# Substitutions in a nanobody against a bS18 acetyltransferase

The target is [ribosomal protein bS18]-alanine N-acetyltransferase from Persephonella.

Target sequence: MKIKKKDLRIADFRQEYLPQVEEILKENFQYPWSSQKILSSNSFSVKKVVIYENKILGFFSGEIIFSEGSITMIAVKKEFQNKGIGSFIMDWFIKLTKEKGVKDIWLEVSEKNKKAIRFYEKLGFIVENVRKNYYRDGSDALIMRLPVNAW

Starting nanobody, numbered sequentially along the chain: EVQLVESGGRLVRTGGSLRLSCAASGFTSSPYAMGWFRQAPGKEREVVAAIYLSDDSTWHADSVKGRFTISRDNAKNTVYLQMNSLKPEDTAVYYCAAKLQPGGFLLRWDYWGQGTQVTVSS

Predicted structure:
């Protein structure tokens, strides 16, 4: 199925999307978020889905608080990966952070996740710190930053 | 060694006021930020307020905005939480925390106090 980017839409996460988001996370992660974590929200939470033809193709969770943004989860349905959906979400979030006066976007990623690291590096993220033995498998966390408010 | 010592938690009546203090010691350089978190029984820990030590910028959760105020004494590395118009929903253990480096507001807080209990009776 060919994806037309003009038909992609970002919408607020809603509880009715929970089963589709759970499926996306289960196919992408060894230890997917619980339903309770997917549903949890606070005043600085940014939770969105990517919709195409009434199907949920992606999930985003992040935070905007004061001058800082962060990405806590980004996932794309496996059969639609490598079709620009992740970049679509990220371009949207970067634009949102600029509008809100955020100075930096932060994330954590396992040193072993080379695909994700390359994806973030292409967007301009740089490694600022390393947390040794951070993950359950003993791998280090790379703490990455994207400066976004240079405009 | 780094220590964060909270004080001031006690039993108060609905509508009352209380001031929490957090004395910070043992830092080789000033933290990036300090904050107050709370955890009610059966709930996840949540951030209540934070202050960035470089410019004293502050943030307060919507649930406490207008009622709670974070502040600090620059000379003593002490952070305060003034709590006014207390409600039973504010009942929790309150924790002071310090963030050494930038890296996302909630992603990492490096040091935590042991907590001080605030109980608001109806």
């Amino acid at each position: 199925m060919k994806i037309k980017k003009k038909d992609l839409r970002i919408a607020d996460f809603r509880q009715e999307y929970l089963p589709q988001v759970e499926e996306i996370l289960k196919e992408n992660f060894q230890y997917p978020w619980s339903s309770q974590k997917i549903l949890s929200s606070n005043s600085f939470s940014v939770k969105k889905v990517v919709i195409y033809e009434n199907k949920i193709l992606g999930f985003f969770s992040g935070e905007i608080i004061f001058s800082e943004g962060s990405i806590t989860m980004i996932a794309v349905k496996k059969e639609f990966q490598n079709k620009g959906i992740g970049s679509f979400i990220m371009d949207w979030f970067i634009k949102l952070t600029k509008e809100k006066g955020v100075k930096d976007i932060w994330l954590e990623v396992s040193e072993k996740n080379k695909k994700a690291i390359r994806f973030y590096e292409k967007l301009g993220f740089i490694v600022e710190n390393v947390r040794k033995n951070y993950y359950r498998d003993g791998s280090d966390a790379l703490i990455m930053r994207l400066p976004v408010n240079a405009w | 060694e780094v220590q964060l010592v909270e004080s001031g938690g006690r039993l108060v009546r609905t509508g009352g006021s209380l001031r929490l203090s957090c004395a910070a010691s043992g830092f080789t350089s000033s933290p990036y930020a300090m904050g107050w978190f709370r955890q009610a029984p059966g709930k996840e820990r949540e951030v209540v307020a934070a202050i960035y030590l470089s410019d004293d910028s502050t943030w307060h959760a919507d649930s406490v905005k207008g009622r709670f105020t974070i502040s600090r004494d620059n000379a003593k590395n002490t952070v305060y939480l003034q709590m006014n118009s207390l409600k039973p929903e504010d009942t929790a253990v309150y924790y002071c925390a310090a963030k050494l480096q930038p890296g996302g507001f909630l992603l990492r807080w490096d040091y935590w106090g042991q907590g001080t209990q605030v109980t608001v009776s109806s």

All structures and binding effects described here are computed rather than measured.

## 1. L106F

The predicted verdict on the L106F mutant is that it is detrimental. In the starting design, which serves as the first parent, L106 of CDR3 rests against target F44 and E63. The mutant cannot be placed reliably on the target, so there are no new contacts to explain the loss. Leucine stays.

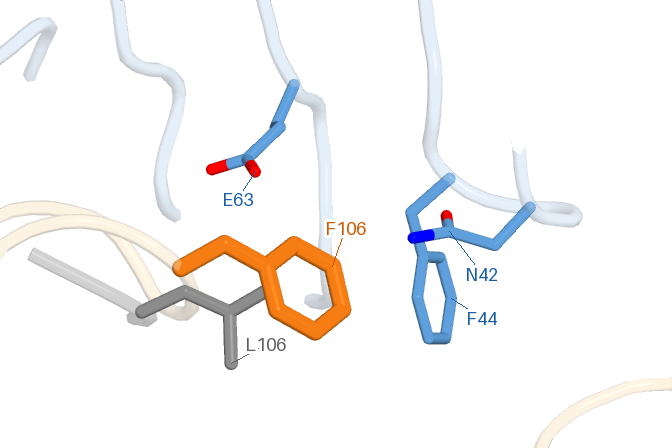
L106F is shown near target N42, F44 and E63, with the old side chain gray, the new one orange and target residues blue. These views use one predicted model apiece and draw its polar contacts as dashes; the description keeps to bonds found in a majority of the models.

## 2. Q101F

Relative to the parent, Q101F seems to leave modelled complex formation unaffected. The CDR3 glutamine hydrogen-bonds to target N129, whereas phenylalanine lies against target N129, R131 and I143. Elsewhere, binder F105 loses its backbone hydrogen bond to target E68, and binder L107 leaves target W106. These losses may offset the added packing, and the parent is kept.

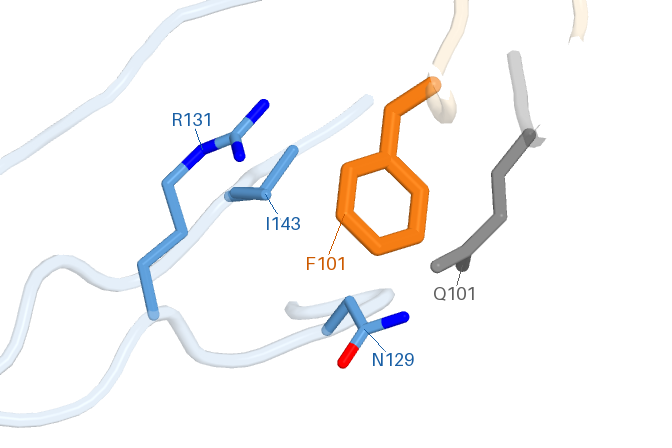
Q101F is shown with target N129, R131 and I143.

## 3. Y52R

With Y52R, binding is expected to increase over the parent. In CDR2, the tyrosine packs against target F66. Arginine preserves that contact and adds a hydrogen bond to the F66 backbone. Binder A50 also meets target F66, although binder F105 loses its backbone bond to target E68. Arginine probably suits this loop because its long stem can pack while its tip donates a hydrogen bond. This mutant becomes the parent.

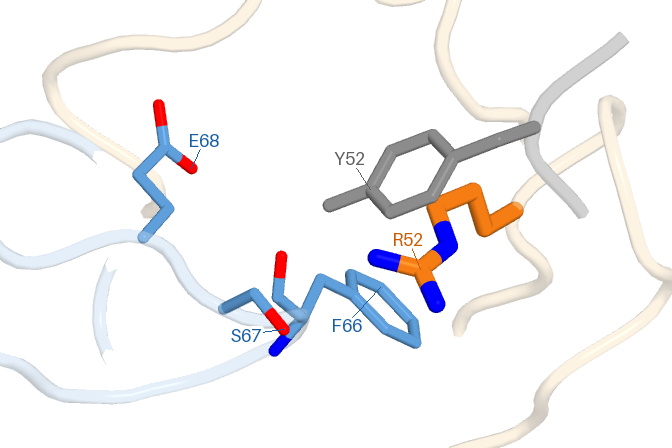
Y52R is shown beside target F66, S67 and E68.

## 4. F105K

When F105K is put into the binder, predicted affinity falls. In the parent, F105 of CDR3 sits among target F44, I65 and F66, and its backbone bonds to target E63. Lysine instead contacts target E108, with a backbone hydrogen bond, and also bonds to target Y134.

The binder shifts: its L106 now meets target I65, E68 and G69, while its R52 and S57 lose hold of target F66. The new contacts apparently cannot replace an aromatic ring seated in a hydrophobic cluster. Phenylalanine is retained.

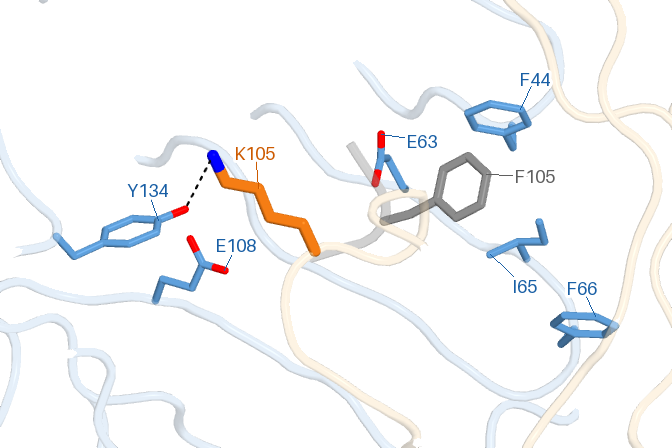
F105K is shown with target F44, E63, I65, F66, E108 and Y134.

## 5. R108W

In the R108W mutant, computed recognition of the target is about equal to the parent's. Binder R108, in CDR3, touches target E108 and R131, forming a salt bridge with the first but facing a like charge in the second. Tryptophan lies against target R131 and I143. Removing an attraction and a repulsion together may leave the balance unchanged. The substitution is not carried forward.

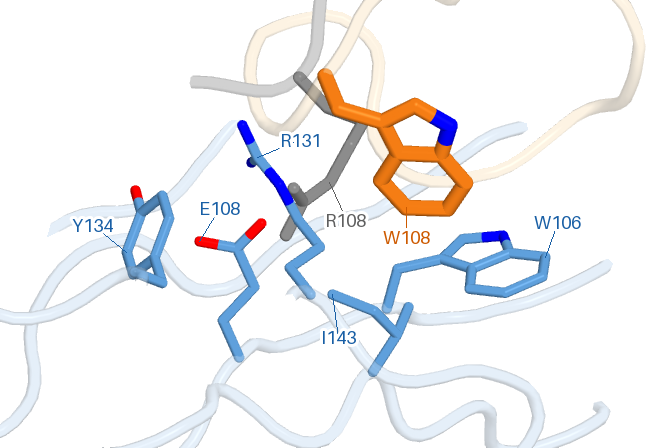
R108W is shown near target E108, R131 and I143.

## 6. R52F

The binder carrying R52F is predicted to underperform the parent. Phenylalanine at this CDR2 position contacts target I65 and F66, but its ring cannot hydrogen-bond to the F66 backbone. Binder A50 also loses contact with target F66. Both aromatic residues tried here rank below arginine, suggesting that the hydrogen bond is worth more than ring packing. Arginine stays.

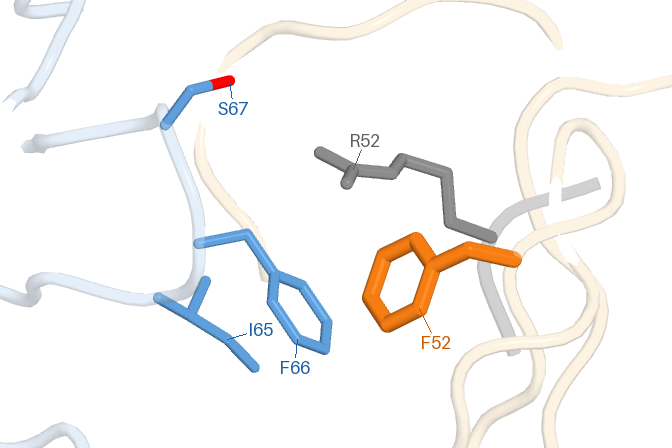
R52F is shown beside target I65, F66 and S67.

## 7. W109D

For W109D, the computed verdict is unfavorable. W109 of CDR3 has no persistent contact with the target, while aspartate forms a salt bridge with target R131. However, binder R52 loses its bond to the target F66 backbone, and binder F105 and L106 both leave target F44. The tryptophan may support the shape of CDR3, a role that a salt bridge would not replace. The parent is kept.

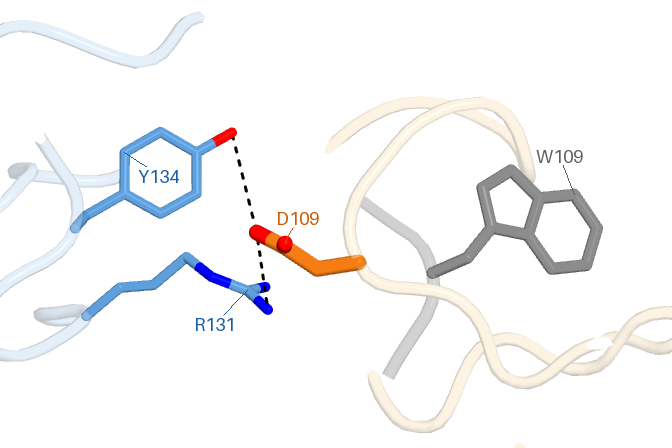
W109D is shown with target R131 and Y134.

## 8. L106Y

Compared with the parent, L106Y appears to make little difference to predicted complex formation. Tyrosine keeps leucine's contacts with target F44 and E63, including the backbone bond to E63, and adds packing and a hydrogen bond to target N42. Meanwhile, binder W59 loses its contact with target N42 and its hydrogen bond to target S43, so the exchange may be even.

Ring size alone is thus unlikely to explain the L106F result, although that mutant has a different parent. Leucine is retained.

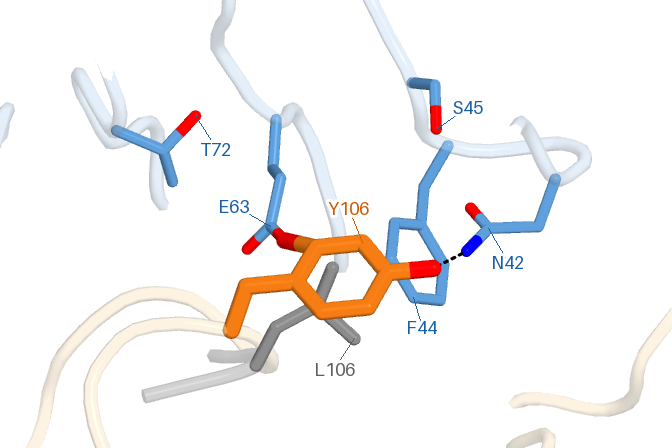
L106Y is shown near target N42, F44 and E63.

## 9. S57E

With S57E, binding is expected to stay level with the parent. Serine and glutamate at this CDR2 position both rest against target F66. The new carboxylate gains no salt bridge or hydrogen bond to the target, which may be why it adds nothing. Serine stays.

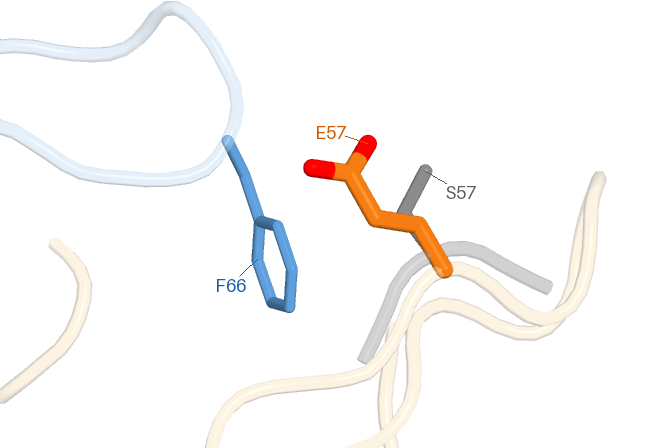
S57E is shown beside target F66.

## 10. T58N

When T58N is introduced, predicted affinity holds. This CDR2 residue only grazes target F66, whether it is threonine or asparagine. Exchanging small polar side chains at so marginal a contact probably changes little, and the parent is kept.

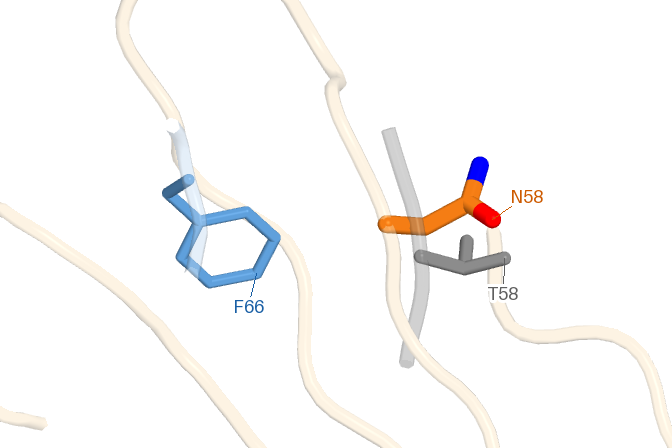
T58N is shown with target F66.

## 11. G103K

In the G103K mutant, modelled recognition is poorer than in the parent. The backbone of G103, in CDR3, hydrogen-bonds to target E68. Lysine gives up that bond and leans on target W106. Two more hydrogen bonds disappear, from binder R52 to the target F66 backbone and from the binder L106 backbone to target E63. Glycine allows backbone angles that other residues disfavor, and the loop may need that freedom. Glycine is retained.

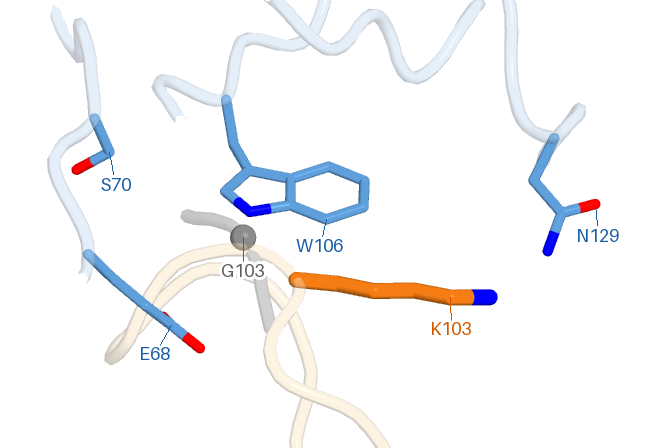
G103K is shown near target E68, S70, W106 and N129.

## 12. Y32T

The binder carrying Y32T is predicted to match the parent. Y32 of CDR1 hydrogen-bonds to the backbone of target F66, whereas the shorter threonine makes no lasting contact. Binder Q101 gains a contact with target R131. Either this compensates or the tyrosine's bond contributes little. The parent is unchanged.

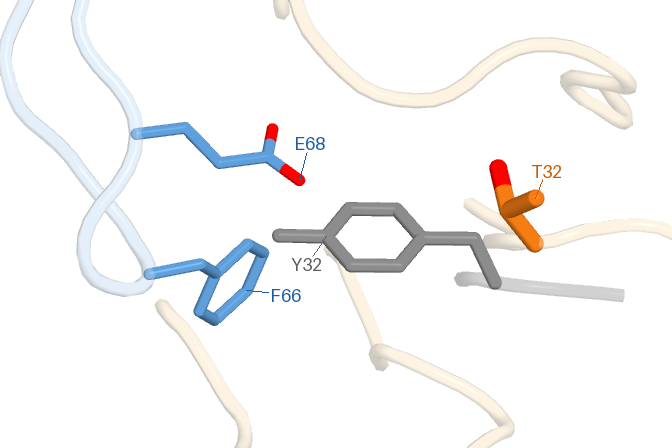
Y32T is shown with target F66 and E68.

## 13. L106R

The predicted verdict on L106R is strongly detrimental. Arginine forms a salt bridge with target E63, but it loses leucine's packing against target F44 and the backbone bond to E63, and it brings positive charge close to target K37. Binder R52 also loses its hydrogen bond to target F66, and binder W59 separates from target N42 and S43. Lost hydrophobic contact and charge repulsion probably combine to unsettle the wider interface. Leucine stays.

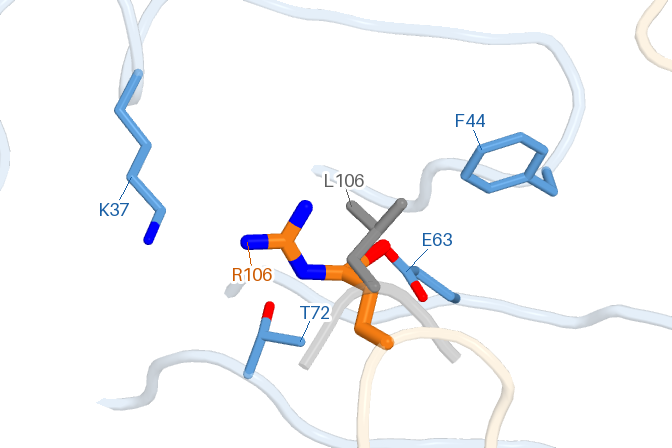
L106R is shown near target K37, F44, E63 and T72.

## 14. I51M

Relative to the parent, I51M seems neither to favor nor to disfavor modelled complex formation. Isoleucine and methionine at this CDR2 position each make only glancing contact with target F66, so the interface presumably changes very little. The substitution is set aside.

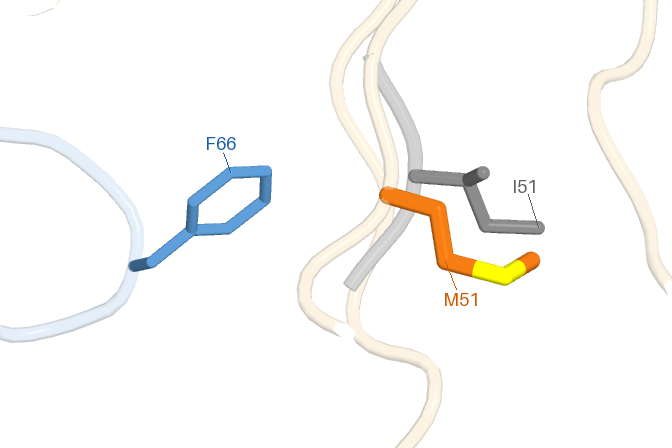
I51M is shown beside target F66.

## 15. Q101F

With Q101F added to the Y52R parent, binding is expected to increase. Here the glutamine scarcely reaches target N129, while phenylalanine packs against both N129 and I143 on the target's strands.

In mutant 2, the same substitution costs a glutamine hydrogen bond and contacts elsewhere in CDR3. Those costs are absent now, which may explain why its value depends on the background. Y52R+Q101F becomes the parent.

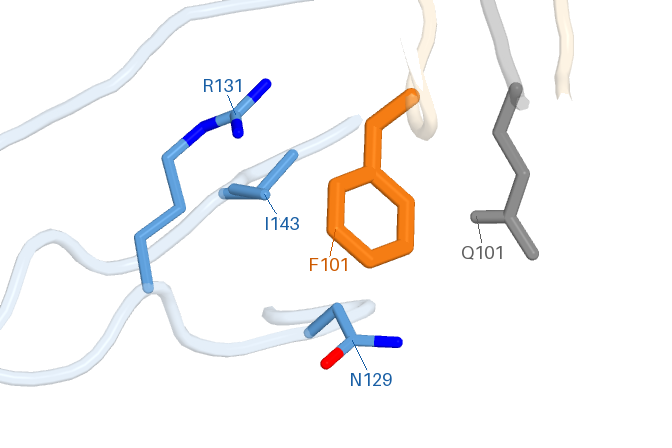
Q101F is shown beside target N129, R131 and I143.

## 16. P102Y

When P102Y is put into the binder, computed affinity holds steady. P102 of CDR3 lies against target W106, and tyrosine keeps that contact while also reaching target E68. Any benefit from the extra surface may be balanced by the loss of proline's rigidity. Proline is retained.

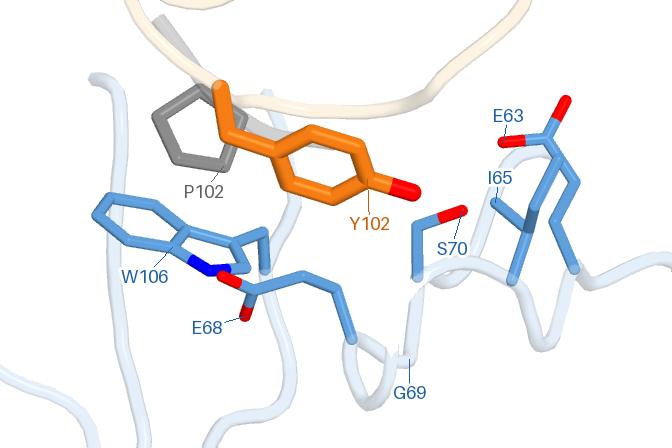
P102Y is shown with target residues including E68, S70 and W106.

## 17. L107E

In the L107E mutant, predicted recognition is improved over the parent. L107 of CDR3 touches target T72, whereas glutamate lies against K37 in a target helix and forms a salt bridge with it. Binder G104 gains a backbone hydrogen bond to target E63, and binder R108 loses contact with target Y134. The charge pair probably helps because the hydrophobic cluster and existing hydrogen bonds survive. The substitution is kept.

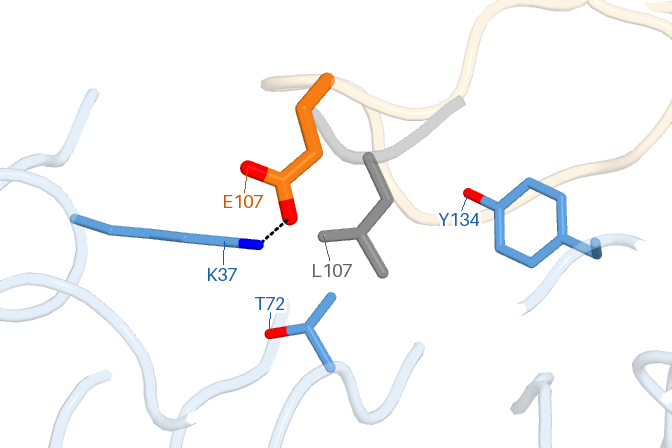
L107E is shown near target K37, T72 and Y134.

## The resulting design

The best design in the series is Y52R+Q101F+L107E, which is predicted to bind far better than the starting nanobody.

Final sequence: EVQLVESGGRLVRTGGSLRLSCAASGFTSSPYAMGWFRQAPGKEREVVAAIRLSDDSTWHADSVKGRFTISRDNAKNTVYLQMNSLKPEDTAVYYCAAKLFPGGFLERWDYWGQGTQVTVSS

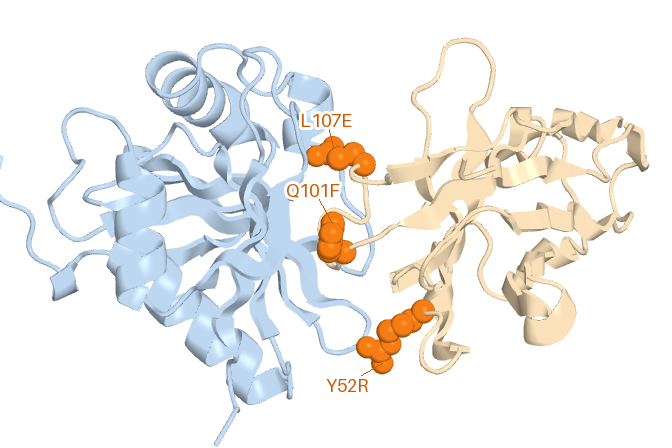
The whole final complex is shown with the target pale blue, the binder pale orange and the side chains that differ from the start as orange spheres.

## What this target wants from a binder

The predictions favor hydrophobic cover over target F44, I65 and F66. Binder F105 and W59 touch all three, with help from binder V47 and L106 at F44 and from binder A50 at F66. Binder position 105 prefers phenylalanine to lysine. Position 106 accepts leucine or tyrosine, but fares worse with phenylalanine in the starting background and far worse with arginine in the Y52R background.

Around this center, the models favor three binder side chains: arginine at 52 to bond to the target F66 backbone, phenylalanine at 101 to cover target N129 and I143 once R52 is present, and glutamate at 107 to pair with target K37. The backbone of binder residues 104 to 106 bonds to target E63. Binder R108 and D110 form salt bridges with target E108 and R131, respectively, although tryptophan does about as well at 108. The substitutions tried at binder positions 32, 51, 57, 58 and 102 make little predicted difference.

The predictions also favor keeping binder G103 and W109, possibly for the shape they give CDR3. They argue against adding a charge at the expense of packing on target F44 or the hydrogen bond to target F66, even when that charge finds a partner.